# Designing a nanobody against a GNAT family N-acetyltransferase from Bacillales

Target, a GNAT family N-acetyltransferase, numbered from its first residue: MNQLDDLYEPNWENTANKLMEYHVEALFVHDQHSRLLTINENLGPTVPAPAFFLGRTIDGKAVCRFRYDVADKTATRLQELSLEEPSISEFPAKPKYFAEYMALLHGQQYTMGPCYFVPRKVTPSLQVKSLTRENAANWLPHDFEWLIRELDVSQPCVALVHQNRAVSICRSVRITNFAHEAGIETLKEYRGNGFAPAVVAAWAIAVRKLGCLPLYSTLAENHSSQSVASKLGLAYYGSNFTIA

Starting nanobody, numbered the same way: EVQLVESGGGLVQPGGSLRLSCAASGRTDTIERMAWFRQAPGQEREFVAGISWSIDMPLYADSVRGRFTNSRDNSKNTLYLQMNSLRAEDTAVYYCAAALRRTVPRGNILLNMDYWGQGTLVTVSS

Folding the sequences together gives this model.
């Protein structure tokens, strides 16, 4: 009867900080001292990491990271403030010490957004197809030709094929030994048809078969991606926040 | 320069238990994750259970959750797999694997493991 006996799905509130650790490790390359170097891109040019990452979680335990060039004194002060951040239950509140973080780093730009885990109970509502280098030319429309270059390194990659064309894809865009972050693309004219939720669900199943956690994060202003999370009943575990 | 040696495989009846061990030696300070995989005859190798050294959060394949427990002994650099309520479908060669810490992006690496042991056979049969 009950298929929900998943030790860390019913108890993700008790593991939210560990999920946030997996999240930041997936987003960014770290040096041996756990300082941020670059964004963890599968392919393409090196992109600098933000100066500061703050992950606030539903269990009240914050996760911090600092770029390699942030002075130790500043990092210590940022860390001290982060320990005073309250637990969060809703997205997207700015951090309590937002102004202080910005001032300490002389920051001009920030990002923030909700972080979700795809629970085991989430299954695709539609049939999808795994995309590989061998079969992608059969399905990919011109709009997704860029994906051919990435297929060997952005796996798992799944697509919803509609009228012999891939109209929605989900593939791994941040990859570690523990977790993958979802990257979703849906052709504009096919948005709102339940295709994105289907490819996310199927992608998550494939990620778990590799022994990795399927993570899903987006920006506060990306309402389409948040709608996908809501439709799938994804498990919210925290909010990330970065200062460039 | 990491060596992995599995032990503890054998023949067991359905419903029985076994405990597998994987001893790691060599440059073990560079290990970030250890995991168990298995391969049944005619099947592809599949993930069974894994644990991160730094985050200490065990992960399990759906087929073994609630029956298998992954644990470690830091003092001996040893990974354990306690297998309970064994079923015929658990029959396979079980492999220990280790992944090193990375400081350079590499994208999707097949199975995400850098080192593999030789395997230990588990047979579940009446």
């Amino acid at each position: 009867m009950n298929q929900l006996d998943d030790l860390y799905e019913p108890n993700w509130e008790n593991t939210a900080n560990k999920l946030m650790e997996y999240h930041v490790e997936a987003l960014f390359v770290h040096d041996q001292h756990s300082r941020l170097l670059t964004i963890n891109e599968n392919l393409g040019p090196t992109v600098p990491a933000p100066a500061f990452f703050l992950g606030r979680t539903i269990d009240g335990k914050a996760v911090c990271r600092f770029r390699y060039d942030v002075a130790d004194k500043t990092a210590t002060r940022l860390q001290e403030l982060s320990l005073e951040e309250p637990s969060i239950s809703e997205f997207p509140a700015k951090p309590k010490y937002f102004a202080e973080y910005m001032a300490l780093l002389h920051g001009q730009q920030y990002t923030m957004g909700p972080c979700y885990f795809v629970p085991r109970k989430v299954t695709p509502s539609l049939q999808v197809k795994s995309l590989t280098r061998e079969n992608a030319a059969n399905w990919l429309p011109h709009d997704f030709e860029w994906l051919i270059r990435e297929l060997d390194v952005s796996q798992p990659c799944v697509a919803l094929v509609h009228q012999n064309r891939a109209v929605s894809i989900c593939r791994s865009v941040r990859i570690t030994n523990f977790a993958h972050e979802a990257g979703i693309e849906t052709l504009k004219e096919y948005r709102g048809n339940g295709f994105a939720p289907a490819v996310v669900a199927a992608w998550a199943i494939a990620v778990r078969k590799l022994g990795c956690l399927p993570l899903y994060s987006t920006l506060a202003e990306n309402h389409s991606s948040q709608s996908v999370a809501s439709k799938l009943g994804l498990a919210y575990y925290g909010s990330n926040f970065t200062i460039a | 320069e990491v060596q992995l040696v599995e032990s503890g495989g054998g023949l067991v009846q359905p419903g029985g238990s076994l405990r597998l061990s994987c001893a790691a030696s060599g440059r073990t300070d560079t290990i970030e994750r250890m995991a168990w995989f298995r391969q049944a005859p005619g099947q592809e190798r599949e993930f069974v259970a894994g644990i991160s050294w730094s985050i200490d959060m065990p992960l399990y394949a759906d087929s073994v959750r609630g029956r298998f427990t992954n644990s470690r002994d830091n003092s001996k650099n040893t990974l354990y797999l306690q297998m309970n309520s064994l079923r015929a479908e658990d029959t396979a060669v079980y492999y220990c694997a280790a992944a090193l810490r990375r400081t350079v992006p590499r994208g999707n690496i097949l199975l995400n493991m850098d080192y593999w042991g030789q395997g230990t056979l588990v047979t579940v049969s009446s």

The structures here are models, and the binding effects were predicted by scoring those modelled interfaces, not measured in a lab.

1. The first variant was tested against the starting nanobody, which served as the first baseline. P to R at position 105 is a loss for predicted binding, and a large one. Position 105 is in CDR3, the binder's third variable loop, where the baseline's proline packed against V29 on a strand of the target. With arginine there, the model did not settle on a reliable placement, so the new contacts can't be read. A likely reason is that a long, positively charged side chain is a poor replacement for a compact, nonpolar one beside a valine. The baseline stayed as it was.

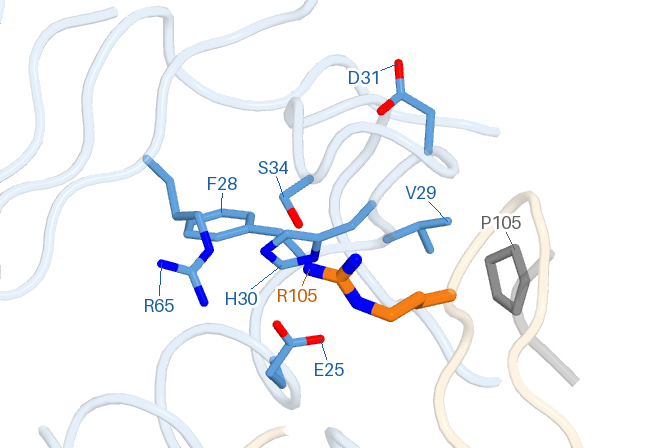
The P to R mutation at position 105, with the old side chain in gray, the new one in orange and target residues including V29, H30 and D31 in blue. Here and below, any dashes link polar atoms that lie close in one sampled model; the text follows the consensus of the predictions, so the two can differ.

2. The next variant paired I to V at position 55 with P to R at position 105. What this pair does, basically, is reduce predicted binding, again by a large margin. I55 is in CDR2, and in the baseline it packed on K18, E21 and Y22, all on the target. P105 again started out against the target's V29. Neither new side chain had a placement worth trusting. The arginine had already brought a large predicted drop by itself, so it may account for much of this one, and the pair says little about valine at 55. The baseline was unchanged.

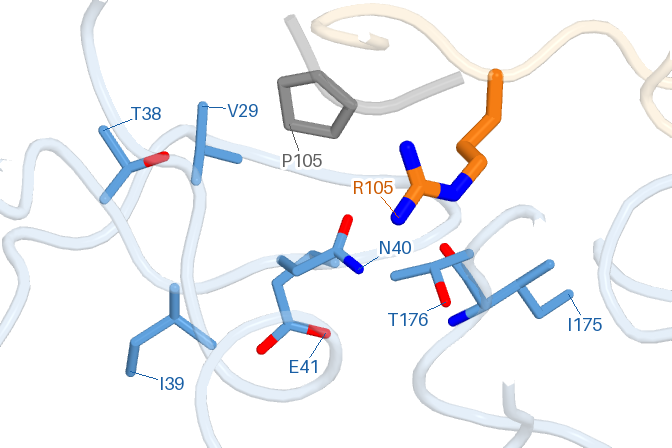
The P to R mutation at position 105, made here together with I to V at position 55, near target residues V29, N40, E41 and I175.

3. Here two CDR2 positions changed at once: S to N at position 52 and L to T at position 59. Put simply, the two mutations make this binder stick to the target less tightly, according to the predictions. In the baseline, S52 sat against the target's Y22 and F178, while L59 packed on L213. The new contacts could not be modelled with confidence. Threonine is smaller and more polar than leucine, so it may cover L213 less well, but the pair doesn't show which mutation did the harm. The baseline was kept.

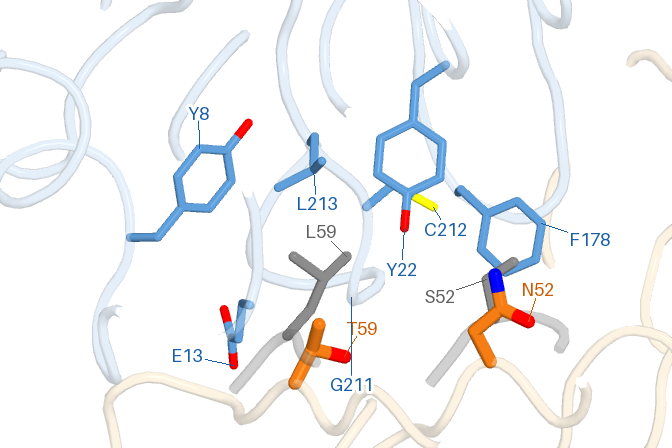
The S to N mutation at position 52 and the L to T mutation at position 59, with target residues Y22, F178 and L213.

4. This variant carried a single mutation, S to G at position 52. It is annotated as affinity-preserving in the predictions. The serine had packed on the target's Y22 and F178; glycine, with no side chain beyond a hydrogen, kept only a faint touch on Y22. Nearby, the binder's M57 picked up a contact with L19 on the target. The serine's small side chain was probably contributing little. With no predicted gain, the mutation was not carried forward.

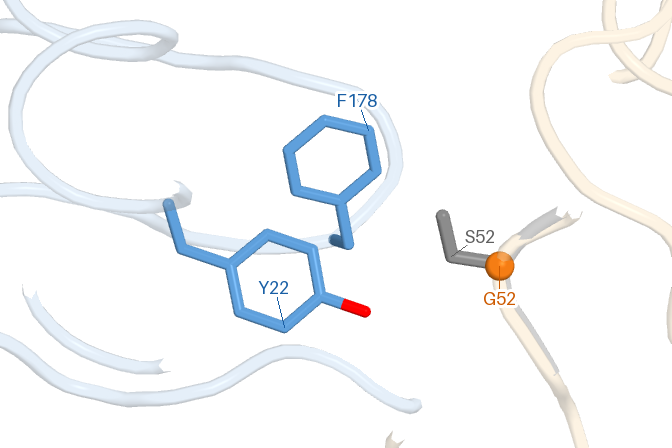
The S to G mutation at position 52, with target residues Y22 and F178.

5. Back at position 55, I to F was combined with P to L at position 58, also in CDR2. Here's the takeaway for the pair: predicted binding deteriorates, and by a lot. I55 had been packing on K18, E21 and Y22 of the target, whereas P58 had no steady contact to lose. The model gave no dependable position for either new residue. Phenylalanine is bulkier than isoleucine and may not fit the same space, though the leucine at 58 could share the blame. The baseline stayed put.

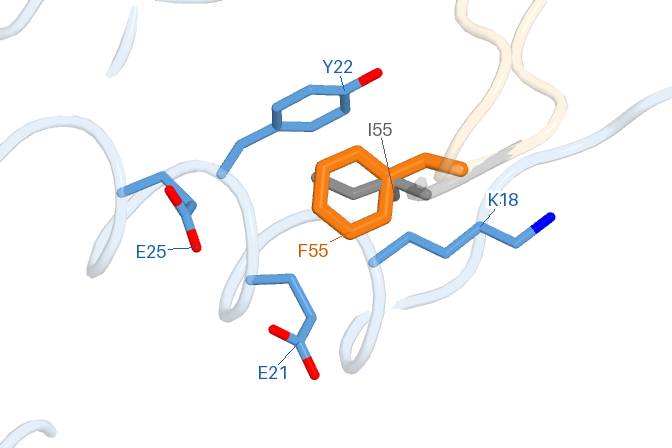
The I to F mutation at position 55, made together with P to L at position 58, near target residues K18, E21, Y22 and E25.

6. The next variant brought in two lysines: R to K at position 33, in CDR1, and S to K at position 54, in CDR2. Together they are a gain for predicted binding. K33 kept what R33 had: side-chain hydrogen bonds to the backbone of the target's N177 and G211, and packing on N177 and F178. S54 had made no steady contact, but K54 formed a salt bridge with the target's E25, a natural match of opposite charges that may have helped. The whole pose also shifted. The binder's E32 gained a hydrogen bond to N177, while P105 lost V29 and N108 lost V153. The credit can't be divided between the two lysines. This variant became the new baseline.

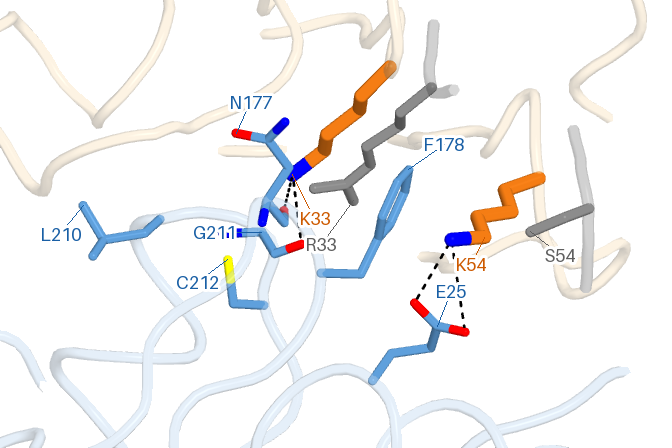
The R to K mutation at position 33 and the S to K mutation at position 54, with target residues E25, N177, F178 and G211.

7. Two tryptophans came next, S to W at position 52 and M to W at position 57, both in CDR2. What they do, basically, is reduce predicted binding by a wide margin. In the baseline, S52 packed on the target's F178, and M57 touched Y8, W12, K18, Y22 and L213. No trustworthy placement emerged for either tryptophan. The likely problem is bulk, above all at 52, where a very large side chain replaced a very small one. The two were not tested separately, and the baseline from the sixth variant remained.

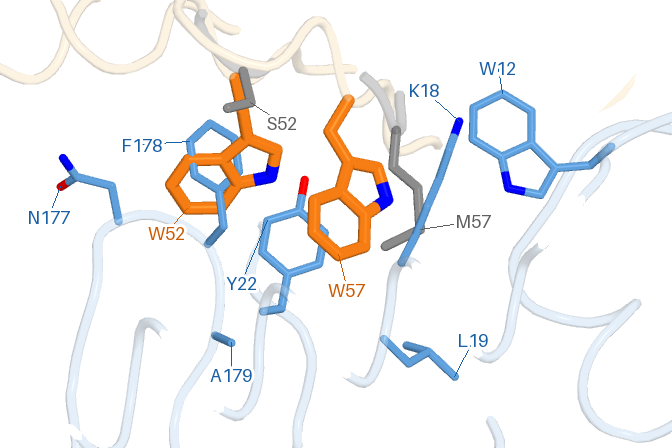
The S to W mutation at position 52 and the M to W mutation at position 57, with target residues W12, K18, Y22 and F178.

8. This variant made one conservative swap in CDR3, I to L at position 109. Put simply, the mutation makes this binder stick to the target more tightly, as far as the predictions go. Yet neither the isoleucine nor the leucine had a steady contact with the target, so the interface doesn't explain the improvement. The mutation was carried forward into a new baseline.

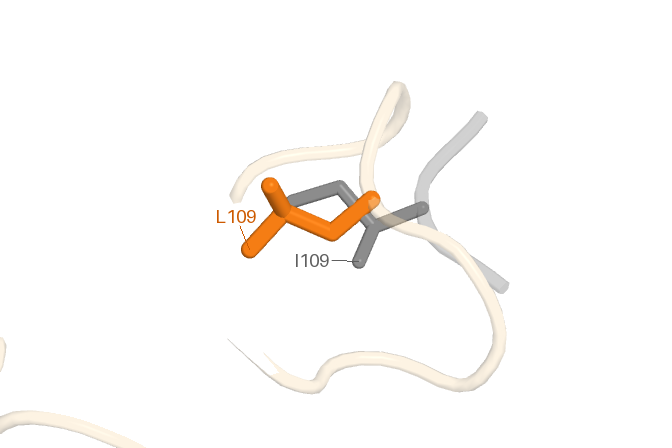
The I to L mutation at position 109, where no target residue is close enough to be drawn.

9. Next, M to L at position 57 was paired with T to V at position 103, in CDR3. The variant is annotated as affinity-lowering in the predictions. M57 had reached Y8, W12, K18, Y22 and L213 on the target; L57 packed only on T15 and Y22. Position 103 touched the target lightly both before and after. Elsewhere the binder's P58 lost W12 and P105 lost I175, while L59 gained Y8 and A99 gained N177. Leucine is shorter and less flexible than methionine, which may be why it covered less here. The baseline did not move.

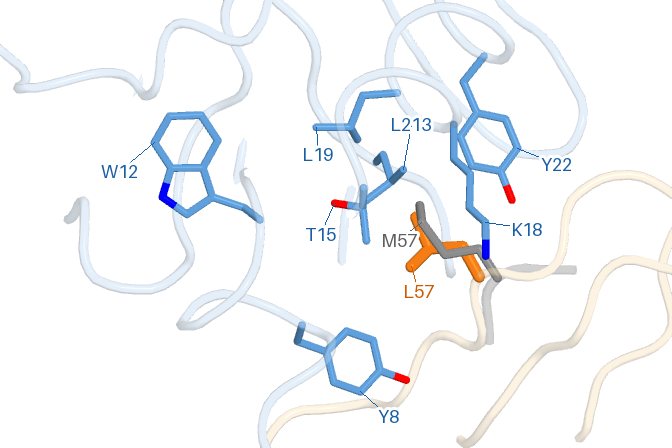
The M to L mutation at position 57, made together with T to V at position 103, near target residues Y8, W12, K18, Y22 and L213.

10. Two CDR2 residues changed here, I to L at position 55 and L to Y at position 59. Here's the takeaway: predicted binding deteriorates sharply. I55 had packed on the target's K18, E21 and Y22, but L55 kept only Y22. L59 had packed on L213, and Y59 packed on G211 instead. The pose shifted too, costing D56 its backbone hydrogen bond to K18. Tyrosine is larger and more polar than leucine, so it may suit the spot beside L213 poorly, but the pair leaves each mutation's share open. The baseline held.

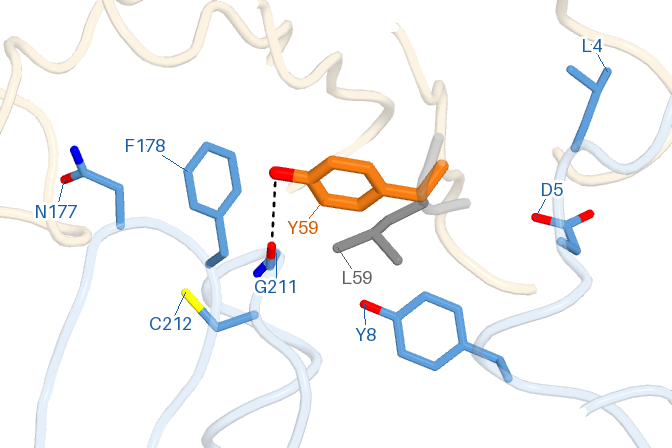
The L to Y mutation at position 59, made together with I to L at position 55, near target residues Y8, F178, G211 and C212.

11. This variant combined S to G at position 52 with I to V at position 55. The pair is a gain for predicted binding. That is hard to see in the contacts. G52 only brushed the target's F178, V55 kept just a light touch on Y22 where isoleucine had packed on K18, E21 and Y22, and K54 lost its salt bridge with E25. The one new contact was A99 of the binder packing on N177. The contacts therefore don't account for the improvement, and the pair doesn't say which mutation mattered. Both were carried into the new baseline.

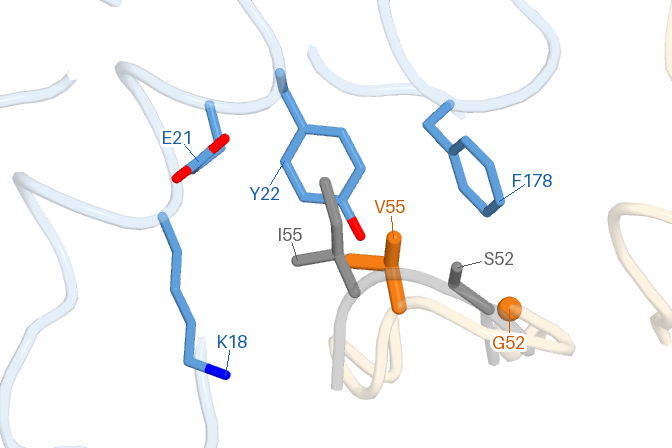
The S to G mutation at position 52 and the I to V mutation at position 55, with target residues K18, E21, Y22 and F178.

12. M to L at position 57 was now tried without a partner. What it does, basically, is reduce predicted binding. In this baseline M57 packed on the target's W12, K18 and Y22; L57 held on to W12 and Y22 but lost K18. The shorter leucine probably reaches less of this surface. With nothing else changed, this drop belongs to position 57. The baseline stayed the same.

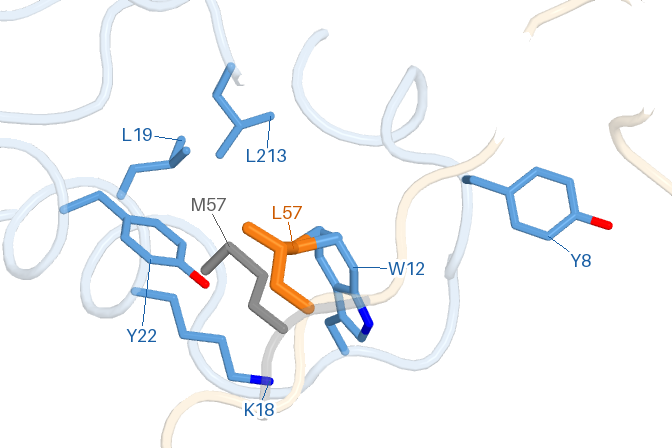
The M to L mutation at position 57, with target residues W12, K18, L19 and Y22.

13. The same M to L at position 57 was then joined by K to R at position 33, which restored the starting residue there. Put simply, the two make this binder stick to the target much less tightly, by prediction. R33 matched K33 contact for contact, and L57 packed on L7, T15, K18 and Y22. But the pose shifted, and in CDR3 the binder's L100 and R102 both lost hydrogen bonds to N177. The leucine alone had cost less against this same baseline, so the arginine probably added to the damage, though not through any contact of its own that the model shows. The baseline was retained.

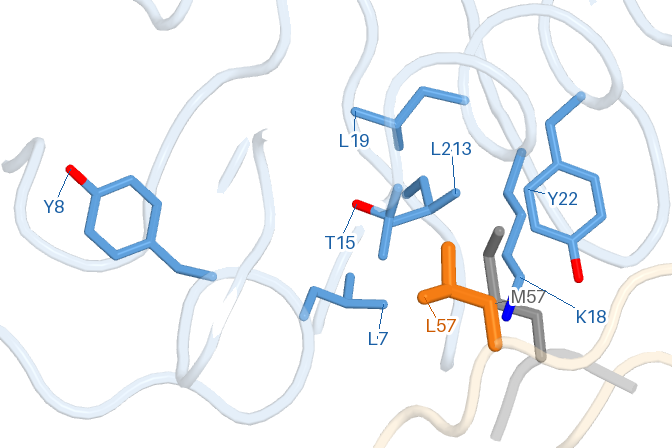
The M to L mutation at position 57, made together with K to R at position 33, near target residues L7, T15, K18 and Y22.

14. The last variant put two positive charges into CDR3, G to K at position 107 and L to R at position 111. It is annotated as affinity-lowering in the predictions. G107 had lightly touched the target's D152 and V153, and L111 had packed on L210; neither replacement kept a steady contact. The pose shifted, with L109 gaining V153 and P105 losing N42 and I175. Charged arginine is a poor substitute for leucine against another leucine, which may be part of the reason, but the mutations weren't separated. The baseline stood.

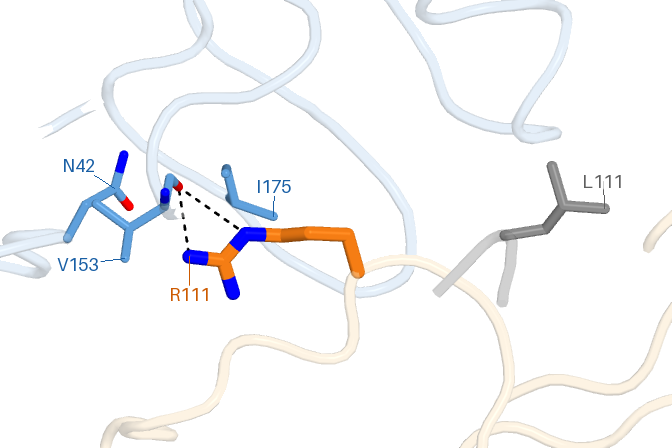
The L to R mutation at position 111, made together with G to K at position 107, near target residues N42, V153 and I175.

The best design overall was therefore the eleventh variant, predicted to bind far better than the start. It carries K33, G52, K54, V55 and L109.

Final nanobody: EVQLVESGGGLVQPGGSLRLSCAASGRTDTIEKMAWFRQAPGQEREFVAGIGWKVDMPLYADSVRGRFTNSRDNSKNTLYLQMNSLRAEDTAVYYCAAALRRTVPRGNLLLNMDYWGQGTLVTVSS

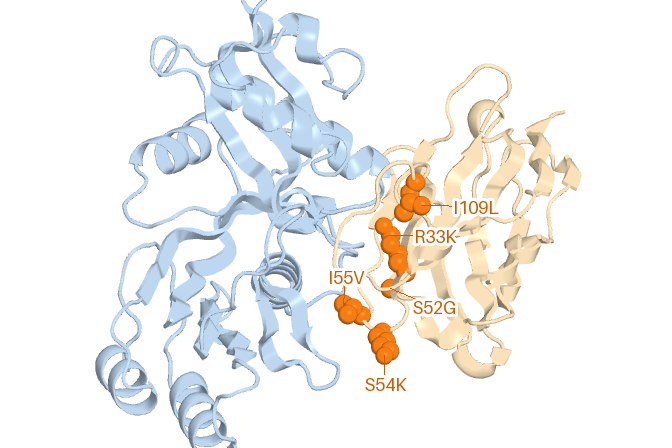
The whole final complex, with the target in pale blue, the binder in pale orange and the side chains that differ from the start shown as orange spheres.

## What this target wants from a binder

The predictions favor a long, flexible, nonpolar side chain at position 57, facing W12, K18 and Y22 on the target. Methionine filled that role, and leucine lowered predicted binding even on its own. Position 59 seems to want a leucine against L213, since threonine and tyrosine both appeared in losing pairs.

Position 33 needs a positively charged side chain that can hydrogen-bond to the backbone of N177 and G211. Lysine looks preferable to arginine, although it was never tested alone. A lysine at 54 can pair with E25, but that salt bridge is absent from the final model, so its value is uncertain.

Position 52 tolerates glycine, while asparagine and tryptophan came only in losing pairs. At 55, valine belongs to the best design, whereas phenylalanine and leucine appeared only in pairs with large predicted losses. Small side chains look safest at both.

In CDR3, keep the proline at 105, because arginine there was predicted to be very costly by itself. The leucine at 111, packed on L210, is also worth keeping, and leucine at 109 is favored for reasons the contacts don't reveal. The final model also relies on F47 against L210 and G211, and on D62 in a salt bridge with R120, though neither was varied.

Above all, the predictions advise against bulky aromatics in the middle of CDR2 and against new positive charge at CDR3 positions that pack on nonpolar parts of the target.